Substitutions in a nanobody against the melibiose operon regulatory protein

The target is the melibiose operon regulatory protein of Terrisporobacter petrolearius, possibly just one domain of it.

Target sequence: MVEIFKDEYGVTLSEYVGNLRLEEAKRLLSDTNDEIIDIAYSIGFGGLSSFYRFFKNSTGLSPAAYRKEHRE

Starting nanobody, numbered sequentially along the chain: QVQLQESGGGLVQPGGSLRLSCAASGRSISRDNVSWFRQAPGKEREFVAVAWGAVGLTFYADSVQGRFTVSRDDAKNTVYLQMNSLKPEDTAVYYCAIIGFGGNYGSRSYWGQGTQVTVSA

This is the structural model for those sequences.
């Protein structure tokens, strides 16, 4: 399953899901005033710690810092 | 704009089942991620499940994993929450929501009015 997906699309299923989560997180952080915990849950994280780690590893910024820099 | 209306709540015995519906009107929600939340009296709102619109992904809170199933019927513009093996701890008002629902500018979140689920113990 994972191997077939990678051959077809050039990324693992896990990488694909991670990319979708990241793009949605960025949109919600920049476009809404929703609580960061609600955002994290809505994209499938079990809590703030895992979401903060994921987001910072992916963008170099915490979700809060990203929101502050990209509000508009 | 979109309006969300929950239905299907009620009183049920422990171990029982209920199916909640979240019907949307105003525009199609087929591309939107629809979340279920719940809130018990005196507690903070808790995430339950989410059904992603553009891809067939679903995610669940640990407390409901294996007992609850979220699904979509895009032809009816409706999202469902099937709740099995209900426990008294599941007692709450259940809300569906689209977090960051994007029309054009200034994306906003839409919440339903809520439906009461009571599991008698």
């Amino acid at each position: 399953m994972v191997e077939i997906f990678k051959d077809e699309y050039g990324v693992t299923l896990s990488e694909y899901v991670g990319n979708l989560r990241l793009e949605e997180a960025k949109r919600l952080l920049s476009d809404t005033n929703d609580e960061i915990i609600d955002i994290a849950y809505s994209i499938g994280f079990g809590g703030l710690s895992s979401f903060y780690r994921f987001f910072k590893n992916s963008t170099g910024l915490s979700p809060a810092a990203y929101r502050k820099e990209h509000r508009e | 704009q979109v309006q969300l209306q929950e239905s299907g709540g009620g009183l049920v015995q422990p171990g029982g089942s209920l199916r909640l519906s979240c019907a949307a009107s105003g525009r199609s929600i087929s591309r939107d991620n629809v979340s279920w939340f719940r809130q018990a009296p005196g507690k903070e709102r808790e995430f339950v499940a989410v059904a992603w619109g553009a891809v067939g992904l679903t995610f669940y809170a640990d407390s409901v994993q294996g007992r609850f199933t979220v699904s979509r019927d895009d032809a009816k513009n409706t999202v469902y929450l099937q709740m099995n093996s209900l426990k008294p701890e599941d007692t709450a008002v259940y809300y569906c929501a689209i977090i960051g629902f994007g029309g054009n500018y200034g994306s906003r979140s839409y919440w339903g009015q809520g439906t009461q689920v009571t599991v008698s113990a």

Nothing here is measured in a lab; every structure and every effect is a computed prediction.

1. Problem: The template, meaning the best design so far, is the starting nanobody. What does G100E do in its CDR3? Solution: Predicted affinity falls. Glutamate adds a negative charge and restricts a backbone that glycine leaves flexible. Neither design has a reliable position on the target, however, so no contact explains the result.

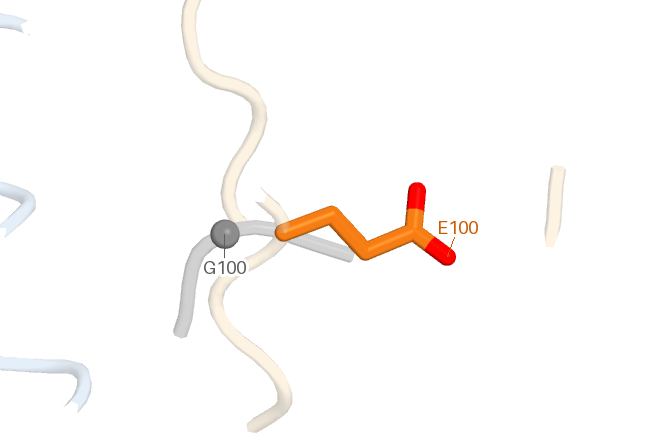
G100E with the earlier binder overlaid on the new pose, in a scheme of gray for old side chains, orange for new and blue for the target, which has no residue near enough to draw here. The close-ups each come from a single predicted structure, whose polar contacts are dashed; the text goes by what most predictions agree on, which may be fewer bonds.

2. Problem: How does the starting nanobody respond to F59L in CDR2? Solution: The mutant is predicted to bind worse. Leucine stays hydrophobic but gives up the flat aromatic ring. With the binding geometry uncertain for both designs, we cannot say what that ring touches.

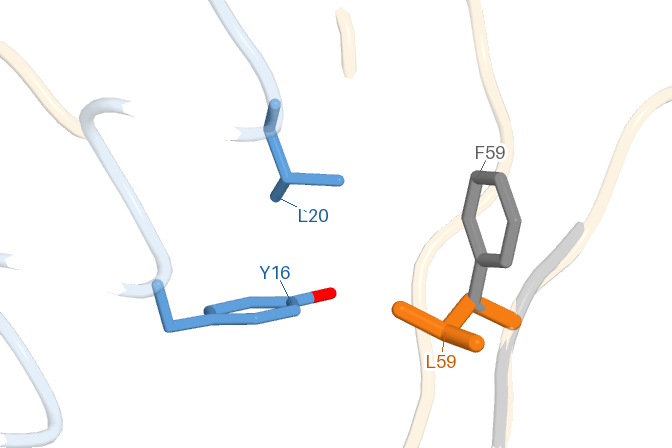
F59L near target Y16 and L20, with the earlier binder overlaid on the new pose.

3. Problem: What follows from W52I, also in CDR2? Solution: The predicted effect is negative. A broad indole ring gives way to a compact, branched side chain with less surface to bury. That may matter, but neither design docks convincingly enough to show it.

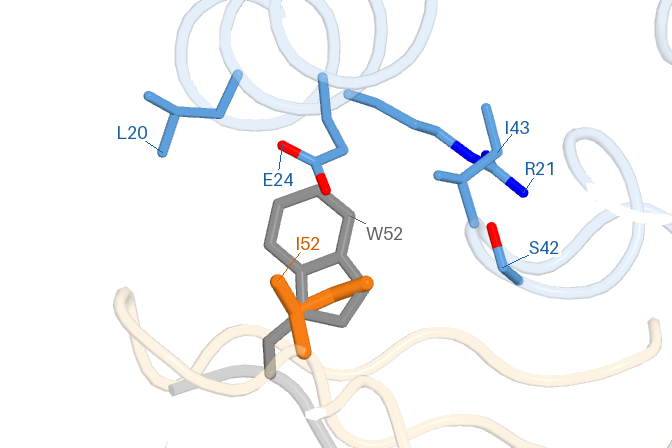
W52I with target L20, R21, E24, S42 and I43.

4. Problem: S28T/V55T puts threonine into both CDR1 and CDR2. How does it compare with the template? Solution: Predicted affinity decreases. Position 28 gains a methyl group, while position 55 trades one for a hydroxyl. The pose remains unresolved, and the two effects cannot be separated.

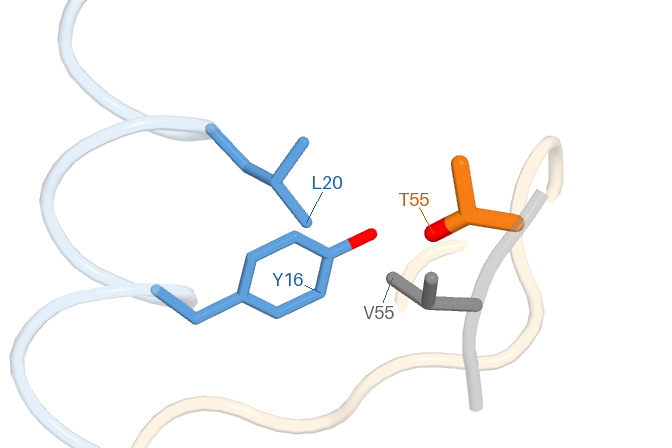
V55T with target Y16 and L20.

5. Problem: What happens with W52K/G100N, spanning CDR2 and CDR3? Solution: This pair is predicted to bind worse. It replaces an aromatic ring with a flexible cation and a glycine with a polar amide, and yields no dependable contacts. Both positions have now fared poorly with two replacements, though either substitution could be responsible here.

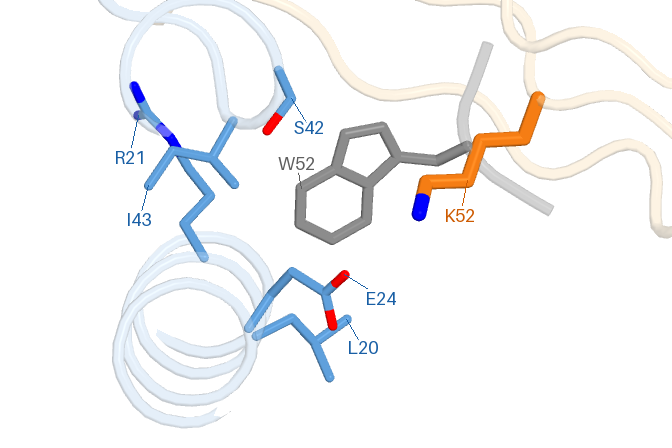
W52K with target L20, R21, E24, S42 and I43.

6. Problem: What does the larger ring of F59W do in CDR2? Solution: Predicted affinity falls, and the pose is still uncertain. Since leucine also loses to phenylalanine here, neither hydrophobicity nor aromaticity alone seems sufficient. The starting nanobody remains the template.

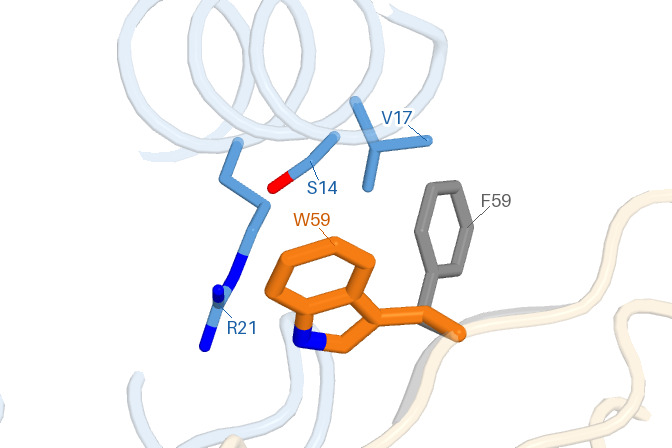
F59W near target S14, V17 and R21, with the earlier binder overlaid on the new pose.

7. Problem: How does F101I in CDR3 affect the design? Solution: Predicted affinity rises, and this mutant becomes the template. A credible pose appears for the first time, with I101 just brushing D34 in a target loop. So light a contact hardly explains the gain. Perhaps the smaller side chain lets CDR3 settle against the target in a way the ring does not.

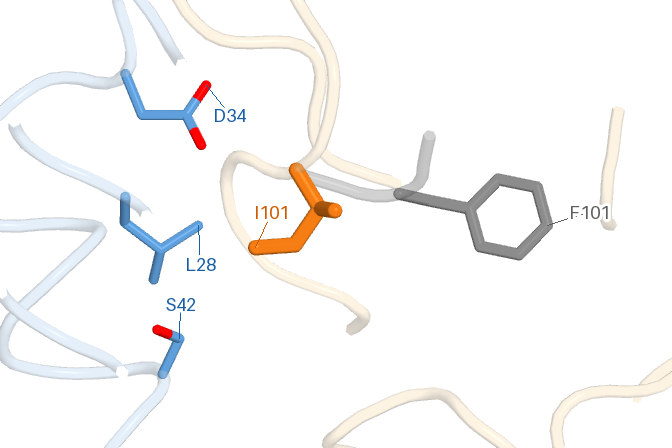
F101I near target L28, D34 and S42, with the earlier binder overlaid on the new pose.

8. Problem: With I101 in place, what does N33I do in the binder's CDR1? Solution: Predicted affinity decreases sharply. In the template, this asparagine hydrogen-bonds to the backbone of target S42. An isoleucine side chain cannot make that bond, and the mutant has no reliable pose. The small polar group probably helps fix the binder against this helix.

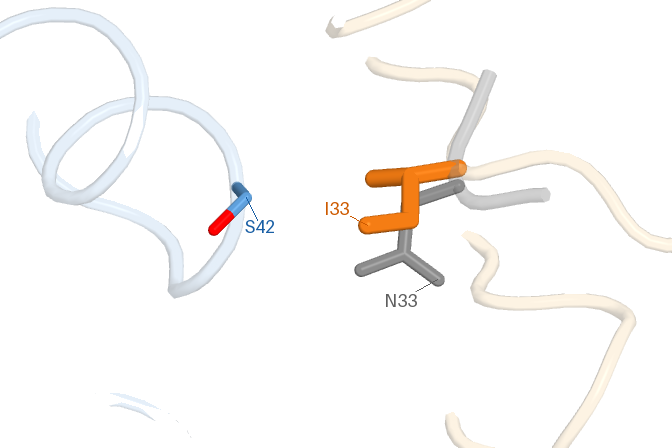
The binder's N33I substitution with target S42.

9. Problem: What is the effect of F59L in CDR2 now that the template carries I101? Solution: It is again negative for predicted binding. The template's F59 lies against target V17, R21 and G44, whereas the leucine mutant cannot be placed with confidence. A flat ring plausibly covers the valine, the arginine's hydrocarbon stem and the exposed glycine backbone better than a branched chain does.

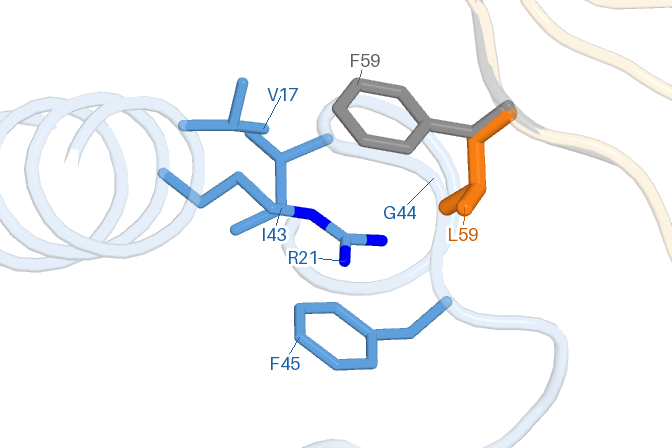
F59L laid onto the template's pose, with target V17, R21, I43, G44 and F45.

10. Problem: How does L57F, nearby in CDR2, fare? Solution: The mutant is predicted to bind much worse. L57 rests on V17 and L20, a hydrophobic patch on a target helix, and with phenylalanine the well-defined pose disappears. Both side chains are nonpolar, so shape is the likely issue: a rigid ring may not fit where leucine does.

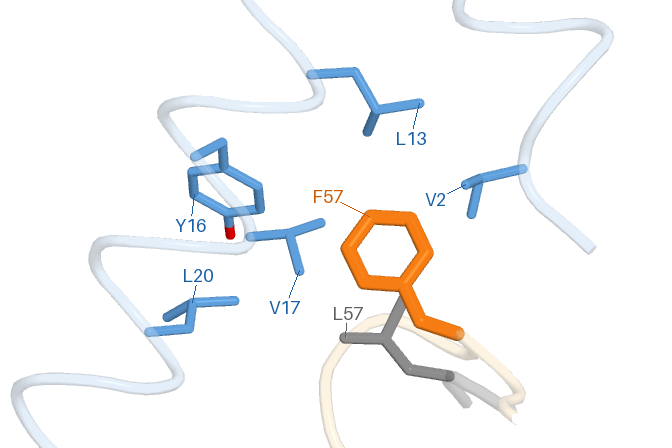
L57F with target V2, L13, Y16, V17 and L20.

11. Problem: What does F59S do to CDR2's part in binding? Solution: Predicted affinity falls steeply. Serine is short and polar, ill suited to replace the ring's packing on target V17, R21 and G44, and no trustworthy pose survives. The penalty exceeds that of leucine on the same template, suggesting that nonpolar bulk does part of the job and ring shape the rest.

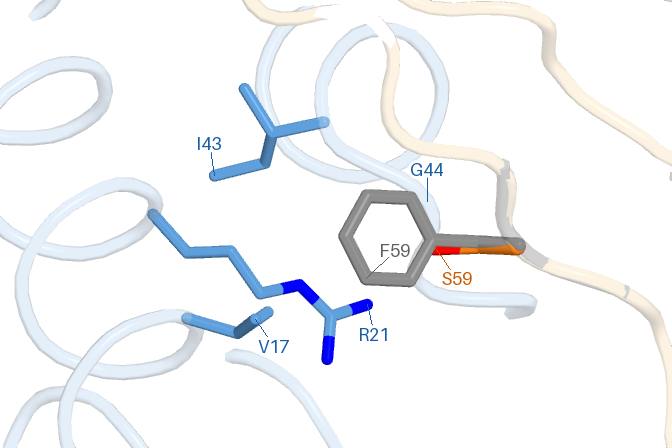
F59S laid onto the template's pose, with target V17, R21, I43 and G44.

12. Problem: What comes of G103A/Y105P in CDR3? Solution: The predicted effect is strongly negative. In the template, G103 grazes target T32, N33 and D34, and Y105 grazes target N33; the mutant has no settled pose. Alanine and especially proline narrow the backbone's options, so the loop may lose a shape it needs. Neither substitution is tested alone.

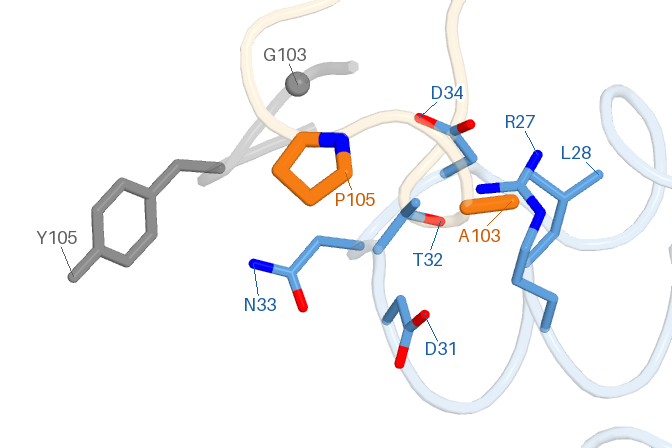
G103A/Y105P laid onto the template's pose, with target R27, L28 and D31 through D34.

13. Problem: What does Y105R alone do in CDR3? Solution: Predicted affinity is essentially unchanged, so the template stays. Arginine, like tyrosine, only skims target N33. Elsewhere, binder W52 gains a hydrogen bond to the backbone of target S42, F59 gains packing on target I43, and S107 gains a hydrogen bond to target D34. These bring no net benefit, and the tolerated swap suggests that side chain 105 contributes little.

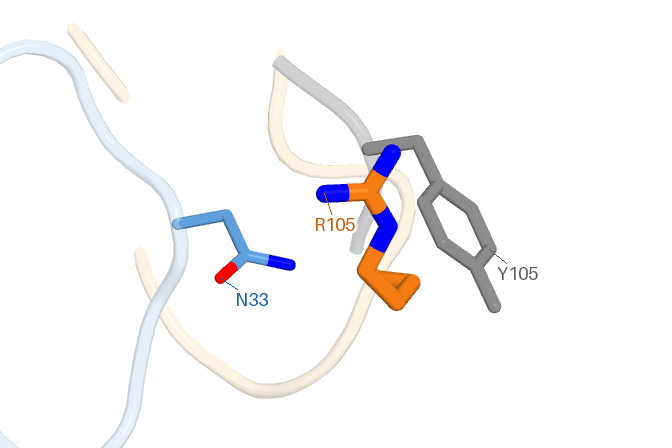
Y105R near target N33, with the earlier binder overlaid on the new pose.

14. Problem: How does S109R, late in CDR3, compare with the template? Solution: Predicted affinity increases. Serine scarcely reaches target D38, but arginine forms salt bridges with both E35 and D38, and binder S107 now packs against D38 too. A long, positively charged side chain appears well matched to this acidic patch. R109 joins I101 in the template.

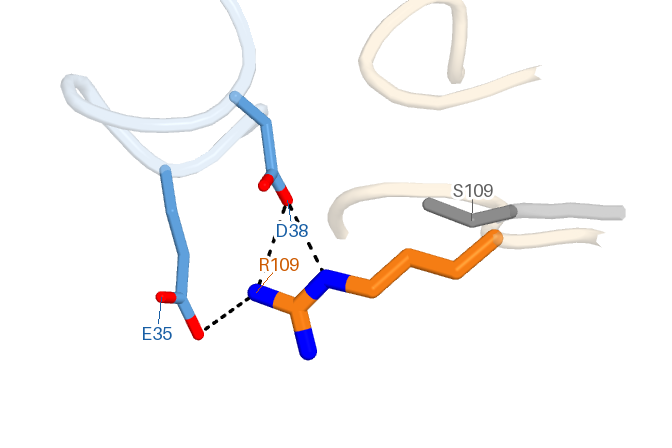
S109R with target E35 and D38.

15. Problem: What happens when R109N puts an amide at that CDR3 position? Solution: Predicted affinity drops a long way. One hydrogen bond to target D38 replaces the two salt bridges. The backbones of binder G103 and N104 lose their hydrogen bonds to target N33, and S107 loses one to the backbone of target E35. New packing of I101 on target L28, D34 and S42 does not compensate. Arginine outperforms both serine and asparagine, so its charge and reach probably help hold the whole loop.

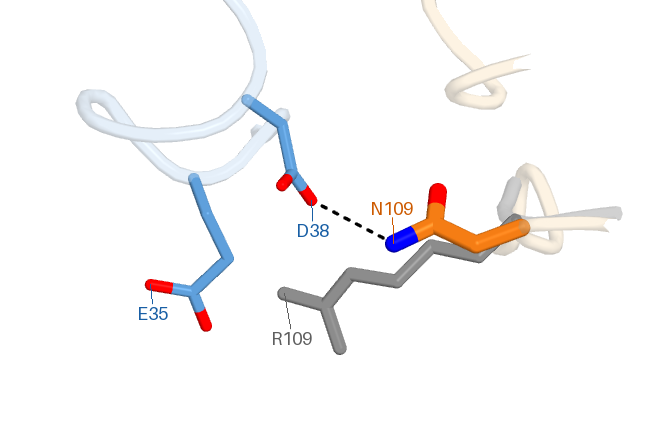
R109N with target E35 and D38.

16. Problem: F59Y/Y105F adds a hydroxyl in CDR2 and removes one in CDR3. What is the result? Solution: The mutant is predicted to bind far worse. The template's F59 packs against target V17, R21 and G44, and its Y105 lightly touches target N33, but the mutant's placement is uncertain. Position 59 is the likelier cause, given its earlier sensitivity and the tolerance of arginine at 105. A hydroxyl might crowd the ring's site, although this pair cannot establish that.

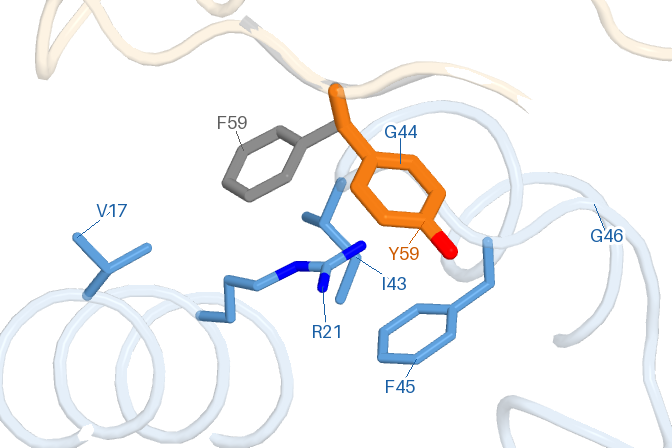
F59Y laid onto the template's pose, with target V17, R21 and I43 through G46.

17. Problem: What does I99L/Y105N do in CDR3? Solution: The predicted effect is positive, and both substitutions enter the template. I99 makes only glancing contact with target D38, Y41 and S42, while L99 packs properly against D38 and Y41. Leucine branches farther from the backbone, which may suit this helix face. N105 has no persistent target contact in place of tyrosine's light touch on target N33, and binder G103 loses its backbone hydrogen bond to that residue. Better packing at 99 is a plausible explanation, but neither substitution is isolated.

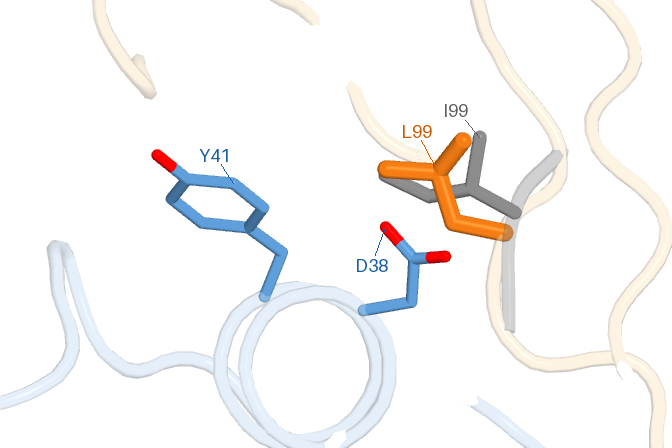
I99L with target D38 and Y41.

18. Problem: How does the template respond to S107L in CDR3? Solution: Predicted affinity decreases greatly. S107 sits against target D34 and hydrogen-bonds to D38, whereas leucine makes only faint contact with either. Binder R109 also loses its packing on D38. A bulky hydrocarbon seems a poor neighbour for two carboxylates, offering no hydrogen bond and perhaps displacing the arginine. The template keeps its serine.

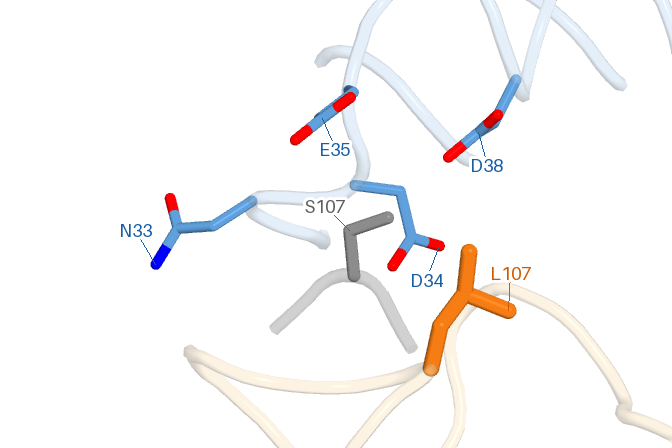
S107L with target N33, D34, E35 and D38.

The best design overall is the mutant from problem 17, which carries I99L/F101I/Y105N/S109R. It is predicted to bind far better than the starting nanobody, with moderate confidence in the modelled interface.

Final sequence: QVQLQESGGGLVQPGGSLRLSCAASGRSISRDNVSWFRQAPGKEREFVAVAWGAVGLTFYADSVQGRFTVSRDDAKNTVYLQMNSLKPEDTAVYYCAILGIGGNNGSRRYWGQGTQVTVSA

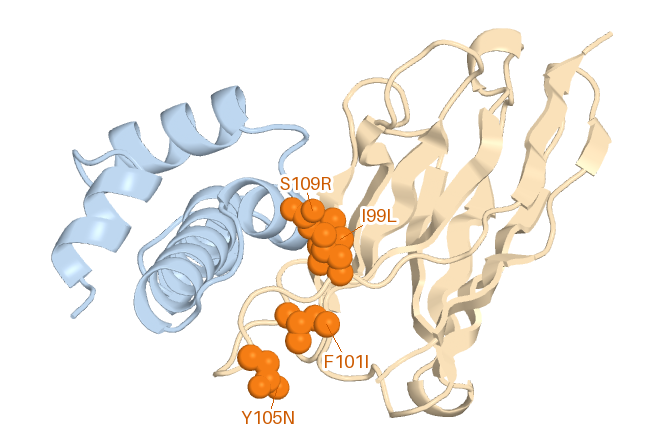
The final complex, with the target pale blue, the binder pale orange and the side chains that differ from the start shown as orange spheres.

On the target's nonpolar surface, the predictions favor closely fitted hydrophobic side chains. Binder L57 covers target V17 and L20, F59 covers V17, R21 and G44, and W52 lies against R21, E24 and I43. Target Y41 is met by L99 and the framework residues F37 and F47, the last also reaching G44 and G46. Beside these, the binder's N33 supplies a small amide that hydrogen-bonds to the backbone of target S42.

At the target's acidic patch, the predictions favor hydrogen-bond donors and positive charge. The backbones of binder I101 and G102 bond to target D34, with isoleucine preferred to phenylalanine at 101. Target D38 takes a hydrogen bond from the small S107 and a salt bridge from the long R109, whose earlier bridge to E35 is not seen in the final model. Binder position 105 appears to need no lasting contact.

The predictions argue against a ring at binder position 57, bulky hydrocarbons at 33 or 107, a short neutral residue at 109, and any of the tested replacements for F59. More tentatively, because the evidence comes from uncertain poses or paired substitutions, they favor keeping W52 and G100 and avoiding a stiffer CDR3 around positions 103 and 105.